# Substitutions in a minibinder against an anti-anti-sigma factor

The binder covers a mostly helical surface of an anti-anti-sigma factor from Betaproteobacteria, where nonpolar side chains lie among serines, a tyrosine and a few charged residues. The binder has 93 residues and faces this surface with helix 3, helix 4 and the loop between them.

Target sequence: MTNQSTVALPDLVTMHVASGVLQTMSKSLEAQTETTATVDAQGLQTFDSSAVAVLLELRRGLAQKGRLLQVINQPPKLLELVALYGVSELLPA

Starting binder: SDIIAAMKAAKNEKDVDKIIKKLEDIYDDVMALAKKKGKKIRRKLEGVAKLVELIIVFLADGNKDKDLLSYLFDNLIKLYAKIKAMMLAGEDN

The predicted pose of the binder on its target:
Amino acid sequence: MTNQSTVALPDLVTMHVASGVLQTMSKSLEAQTETTATVDAQGLQTFDSSAVAVLLELRRGLAQKGRLLQVINQPPKLLELVALYGVSELLPA
Amino acid sequence: SDIIAAMKAAKNEKDVDKIIKKLEDIYDDVMALAKKKGKKIRRKLEGVAKLVELIIVFLADGNKDKDLLSYLFDNLIKLYAKIKAMMLAGEDN
Repeated sequence: MTNQSTVALPDLVTMHVASGVLQTMSKSLEAQTETTATVDAQGLQTFDSSAVAVLLELRRGLAQKGRLLQVINQPPKLLELVALYGVSELLPA
Repeated sequence: SDIIAAMKAAKNEKDVDKIIKKLEDIYDDVMALAKKKGKKIRRKLEGVAKLVELIIVFLADGNKDKDLLSYLFDNLIKLYAKIKAMMLAGEDN
């Protein structure tokens, strides 16, 4: 895992912590300059719809600076939720 | 039909607190409907409820991305309309 190009989702992303997760991850991604920002979802264990909200907000912030979001290692349950919401194209693996 | 109308009313509402209240009511109605359905349709309606929750999280967190919010509302309405068509076609007992 390269610390300069990949930012990890924490194990818990639910409604109560989502705002803090978003703030922390936004700062980490902003410190990087790659055209494609890569988020690693491998560690994600417990989450609800707010995990998708965090990812979509990260995407919007990156897009404002001309950057793209990639979310690697999405667990099957997250992929299912993303597809259900119709936002798979916004959160490419 | 009345759930779709409620979703459209929530999308067109200007007062954030009223939007959240309408979405909370929609959440309850969708979950009540889901409990009356078989496994396939119930899981899909639970997905609708999760998307409602996503929009509530955005609004409660103070996220003011109106374009993303509108996009999510449109996806919500489209998702429910698709599931309603499935229910009318008798795809789940």

All structures and outcomes here are computed, and none has been checked by experiment. Each candidate is made from and compared with the template, meaning the best design so far.

## L51F

Binder L51, in helix 3, rests against target Y85. With phenylalanine here, the candidate is predicted to bind better and becomes the template. F51 keeps that contact, and its broader ring may fit the tyrosine more fully. Elsewhere, binder E53 gains packing with target M15 and binder F58 with target L56, while binder K50 eases off the tyrosine.

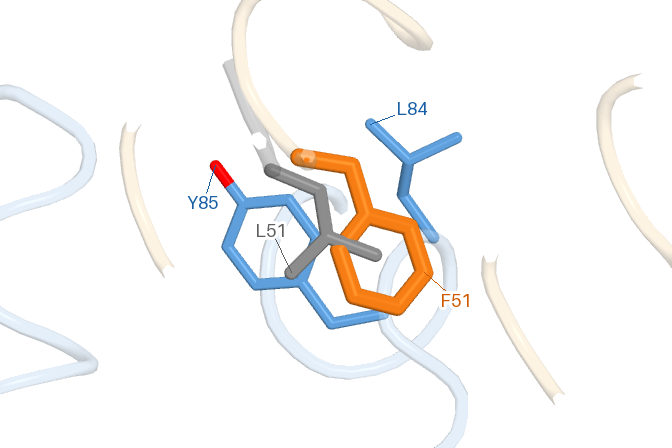
L51F beside target L84 and Y85, with the old side chain gray, the new one orange and target residues blue. In every panel, a dashed line is a polar contact in that particular model; the text counts only contacts that most of the models share.

## K50I

Binder K50, in helix 3, only grazes target S49, L81 and Y85. The isoleucine candidate is predicted to bind worse. It has no reliable placement on the target, so contacts cannot explain the loss.

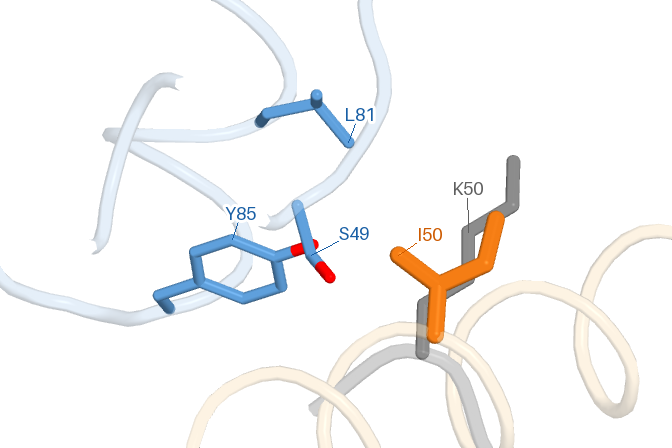
K50I with target S49, L81 and Y85.

## L54V

Binder L54 lies in helix 3 against target A53 and Y85. Shortening it to valine gives a candidate predicted to bind worse, with an uncertain binding position. Valine may lack the reach to bridge these target residues.

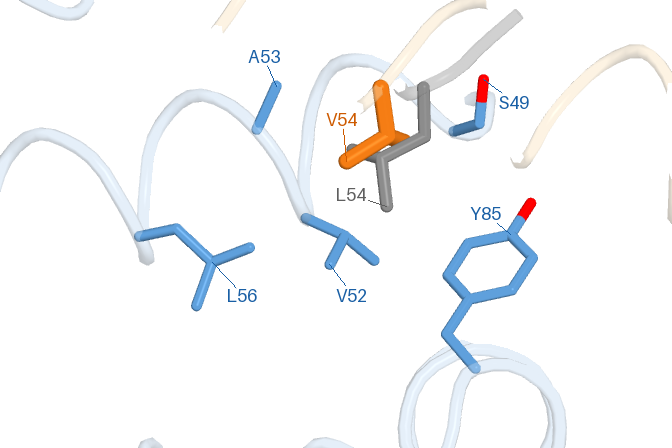
L54V among target S49, V52, A53, L56 and Y85.

## F58Y

Binder F58, in helix 3, contacts target A53, L56 and E57. Adding a hydroxyl leaves predicted binding about the same, and the template keeps phenylalanine. Y58 packs only against target E57, while a new contact between binder V57 and target S50 may offset the lost packing.

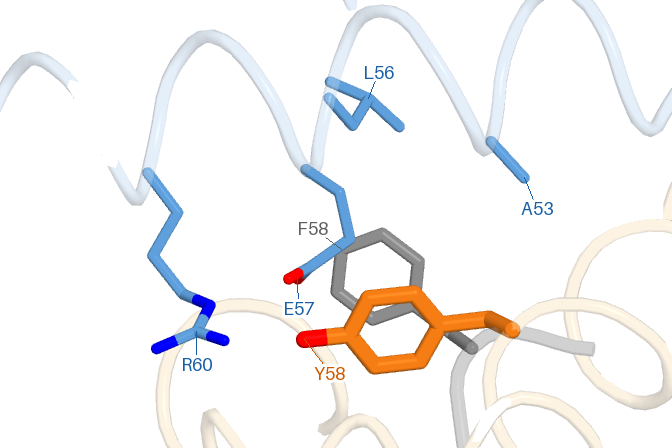
F58Y near target A53, L56, E57 and R60.

## N75F

Binder N75, in helix 4, hydrogen-bonds to the backbone of target Y85 and G86. With phenylalanine, the candidate is predicted to bind far worse, and no dependable complex emerges. The ring cannot make those bonds, which probably helps explain the drop.

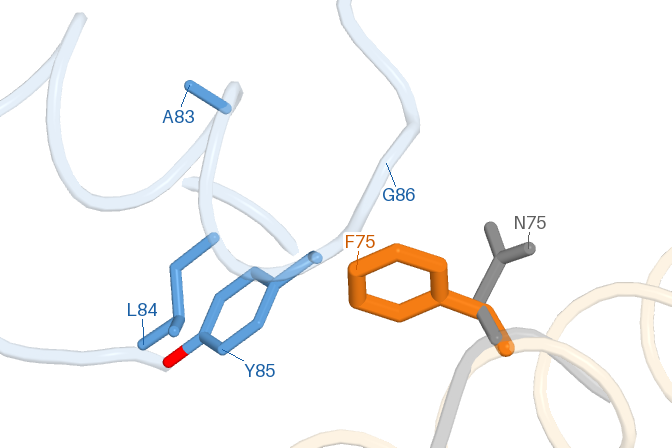
N75F laid onto the template's pose, beside target A83, L84, Y85 and G86.

## K64W+L72A

Binder K64, in the loop, brushes target R60, and binder L72, in helix 4, lightly touches target Y85 and V87. The pair is predicted to bind far worse and leaves the docking unresolved. Tryptophan may crowd the loop, or alanine may remove support for helix 4, but their effects cannot be separated.

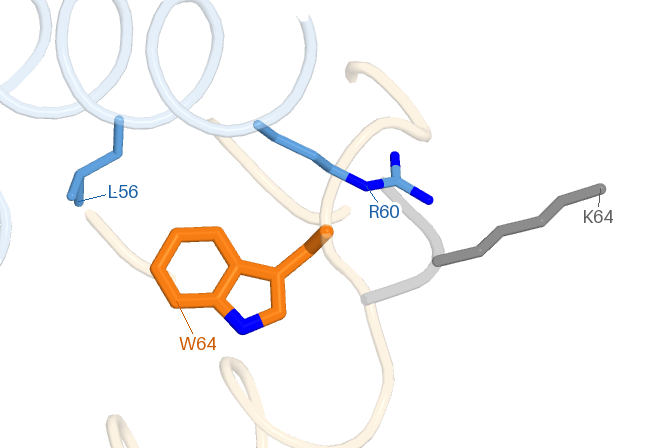
K64W laid onto the template's pose, near target L56 and R60.

## N63Q+N75Y

Binder N63, in the loop, hydrogen-bonds to and lies against target E57, while binder N75 bonds to the backbone of target Y85 and G86. Predicted binding is far worse with both replaced, and the arrangement is uncertain. The result for N75F makes position 75 a suspect, though the longer glutamine may also contribute.

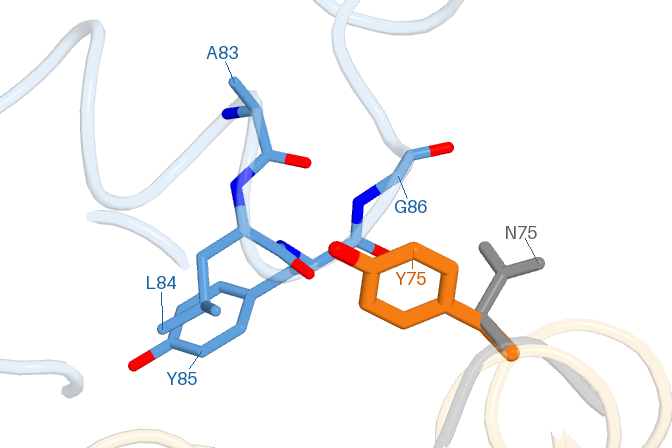
N75Y overlaid on the template's pose, with target A83, L84, Y85 and G86.

## N75G

Glycine removes the side chain that binder N75 offers to the backbone of target Y85 and G86. This candidate is predicted to bind far worse and cannot be placed with confidence. Since tiny and bulky replacements both lose, the likely common cause is the missing amide and its hydrogen bonding.

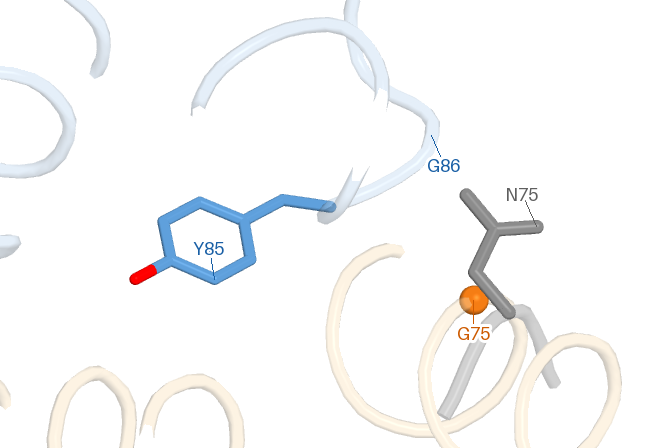
N75G next to target Y85 and G86.

## D61L

Binder D61, at the end of helix 3, holds a negative charge close to that of target E57. The leucine candidate is predicted to bind far better and is carried forward. L61 settles among target A18, S19, L22, A53 and V54, and binder K50 gains backbone hydrogen bonds with target S49 and Y85. The substitution probably both relieves repulsion and buries a largely nonpolar patch.

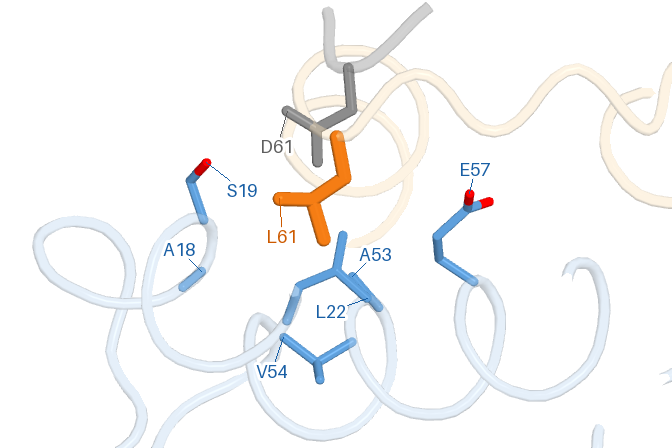
D61L amid target A18, S19, L22, A53, V54 and E57.

## L61G

Binder L61 covers target A18, S19, L22, A53 and V54. With glycine in its place, predicted binding is far worse. G61 makes no lasting contact, and binder V57 loses target M15 and A53. Glycine is also uncharged, so leucine's advantage appears to go beyond removing the acid.

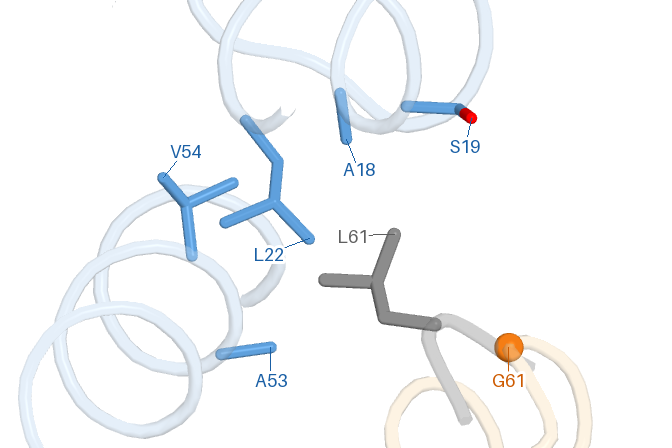
L61G with target A18, S19, L22, A53 and V54.

## G62E

Binder G62, in the loop, sits just within reach of target E57 and R60. The glutamate candidate is predicted to bind about as well and is not kept. E62 remains equally marginal, perhaps too exposed to solvent for either target charge to matter.

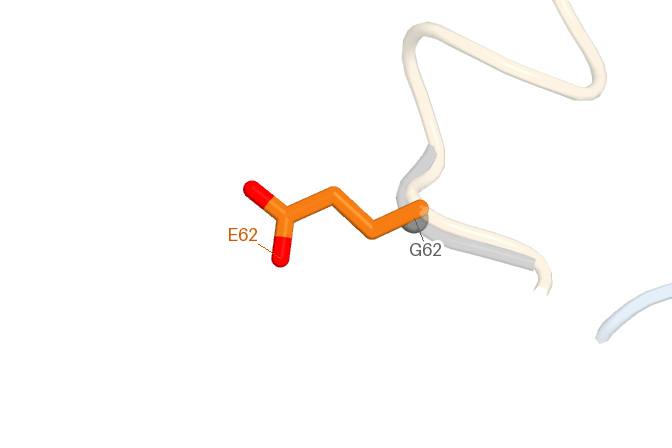
G62E, with no target residue near enough to draw.

## F58L

In the current template, binder F58 leans on target L56. Leucine makes no clear difference to predicted binding, so F58 stays. L58 touches target A53, L56 and E57, while binder L68 loses target L90. An aromatic ring seems unnecessary here.

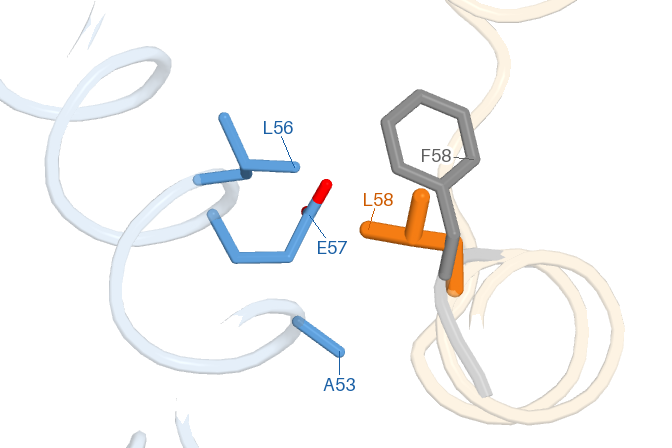
F58L against target A53, L56 and E57.

## F58Y alongside L61

Tyrosine again replaces binder F58, which contacts target L56, now in a template carrying L61. This time the candidate is predicted to bind worse. Y58 reaches target A53, L56 and E57, and binder L68 loses target L90. F58L shows the same changes without a penalty, so they do not explain the result. The hydroxyl may be harder to accommodate in this template.

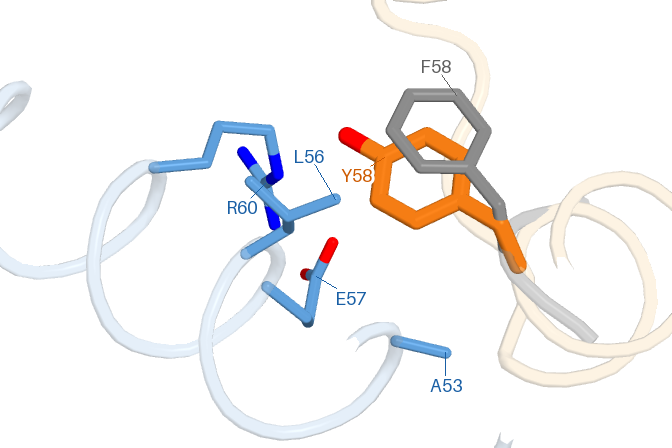
F58Y beside target A53, L56, E57 and R60.

## D17E

Binder D17, in helix 2, has no consistent contact with the target. Lengthening it to glutamate leaves predicted binding essentially unchanged, and the template stands. E17 also stays off the interface, where a swap that preserves charge would be expected to matter little.

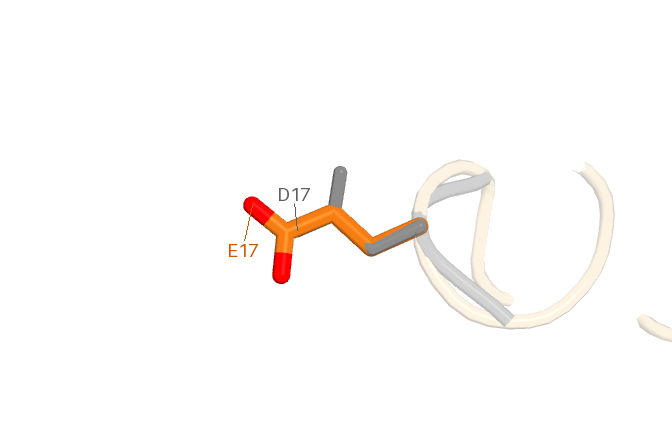
D17E, with no target residue close enough to show.

## K50S+E53H

Binder K50 makes backbone hydrogen bonds with target S49 and Y85. Binder E53, also in helix 3, touches target M15, packs against and hydrogen-bonds to target S49, and sits near the like charge of target D48. The candidate is predicted to bind better and becomes the template.

S50 keeps the backbone bond to target Y85 and adds a side-chain bond to it. H53 still bonds to target S49, which now also has packing and a backbone bond with binder L54. A compact hydroxyl and reduced repulsion may both help, but neither substitution is tested alone.

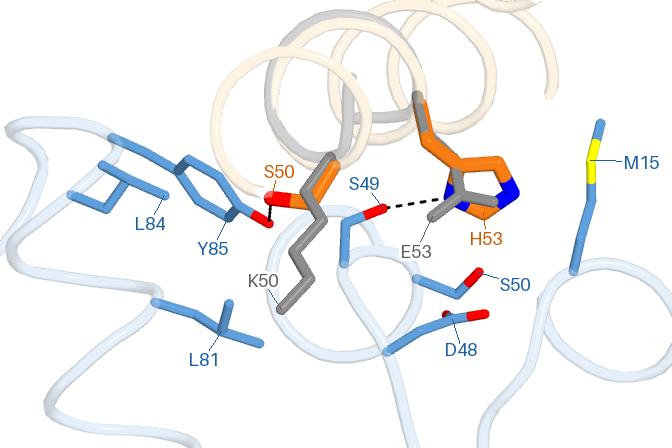
K50S+E53H with target M15, D48, S49, S50, L81, L84 and Y85.

## S50I+F51Y

Binder S50 hydrogen-bonds to target Y85, and binder F51 rests on the same residue. Together, the substitutions give a candidate predicted to bind far worse. I50 touches target Y85 without hydrogen bonding, while Y51 contacts target L84 and Y85 and bonds to the latter's backbone. Isoleucine may be the liability, as K50I suggests, although Y51 could share the blame.

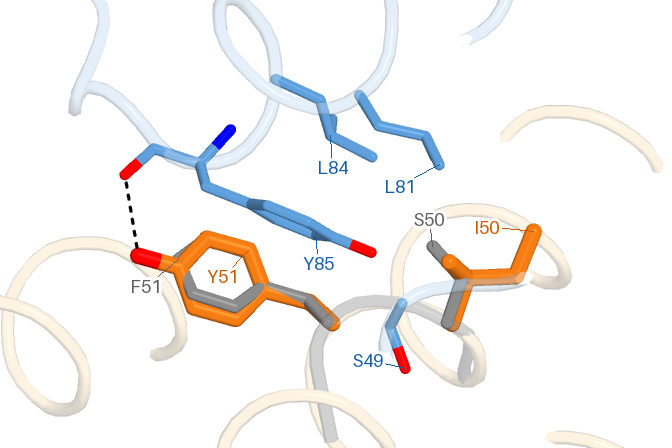
S50I+F51Y near target S49, L81, L84 and Y85.

## N63S

Binder N63 hydrogen-bonds from the loop to target E57. With serine, predicted binding is about level, and asparagine is retained. S63 bonds to and packs against the same glutamate, suggesting that either small donor can serve.

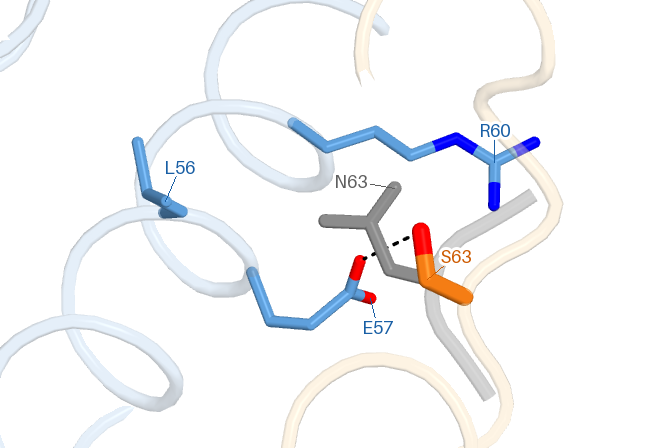
N63S beside target L56, E57 and R60.

## L61A

Alanine trims binder L61, which nestles against target A18, S19, L22, A53 and V54, to a methyl group. The candidate is predicted to bind far worse. A61 holds no stable contact, binder F58 and L68 both lose target L56, and the latter also loses target L90. As with glycine, the residue is probably too short to fill the patch.

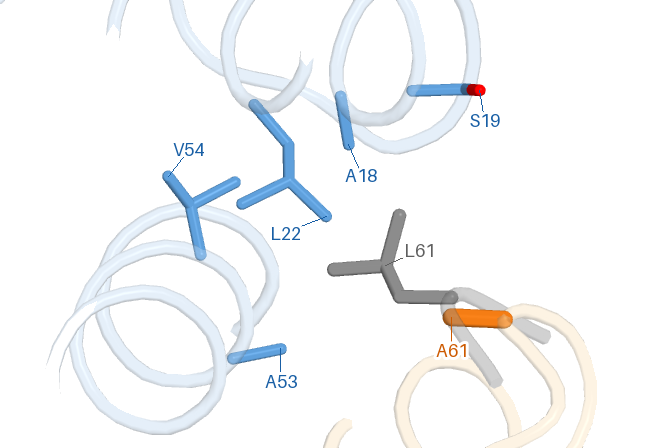
L61A with target A18, S19, L22, A53 and V54.

## K50S+L51F+E53H+D61L

The best design in the series carries these four helix 3 substitutions. It is predicted to bind far better than the start, and its interface is modelled with confidence.

Final binder: SDIIAAMKAAKNEKDVDKIIKKLEDIYDDVMALAKKKGKKIRRKLEGVASFVHLIIVFLALGNKDKDLLSYLFDNLIKLYAKIKAMMLAGEDN

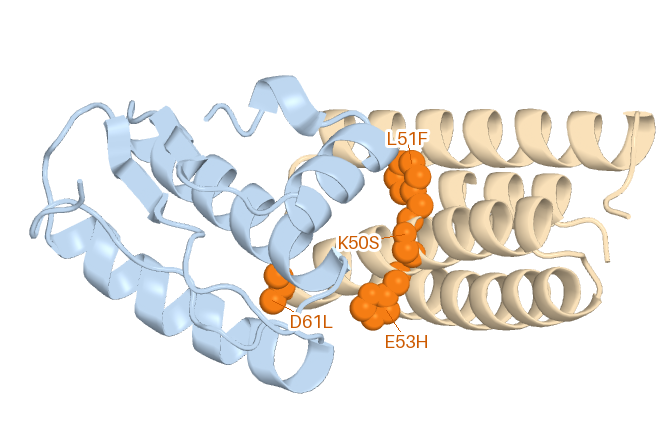
The whole final complex, with the target pale blue, the binder pale orange and the side chains that differ from the start as orange spheres.

## What this target wants from a binder

The predictions favor leucine at binder position 61, filling the patch around target L22 and V54, and asparagine at binder position 75, bonding to the backbone of target Y85. Between these anchors they favor nonpolar packing from binder F51 and L54 on target Y85, with phenylalanine or leucine at binder position 58 against target L56.

Neutral polar groups suit the remaining sites. Binder S50 and H53 are favored as a pair, bonding to target Y85 and S49, and asparagine or serine at binder position 63 serves target E57.

In the binder, the predictions argue against aspartate or a very small residue at 61, aromatics or glycine at 75, isoleucine at 50, valine at 54 and, once L61 is present, tyrosine at 58.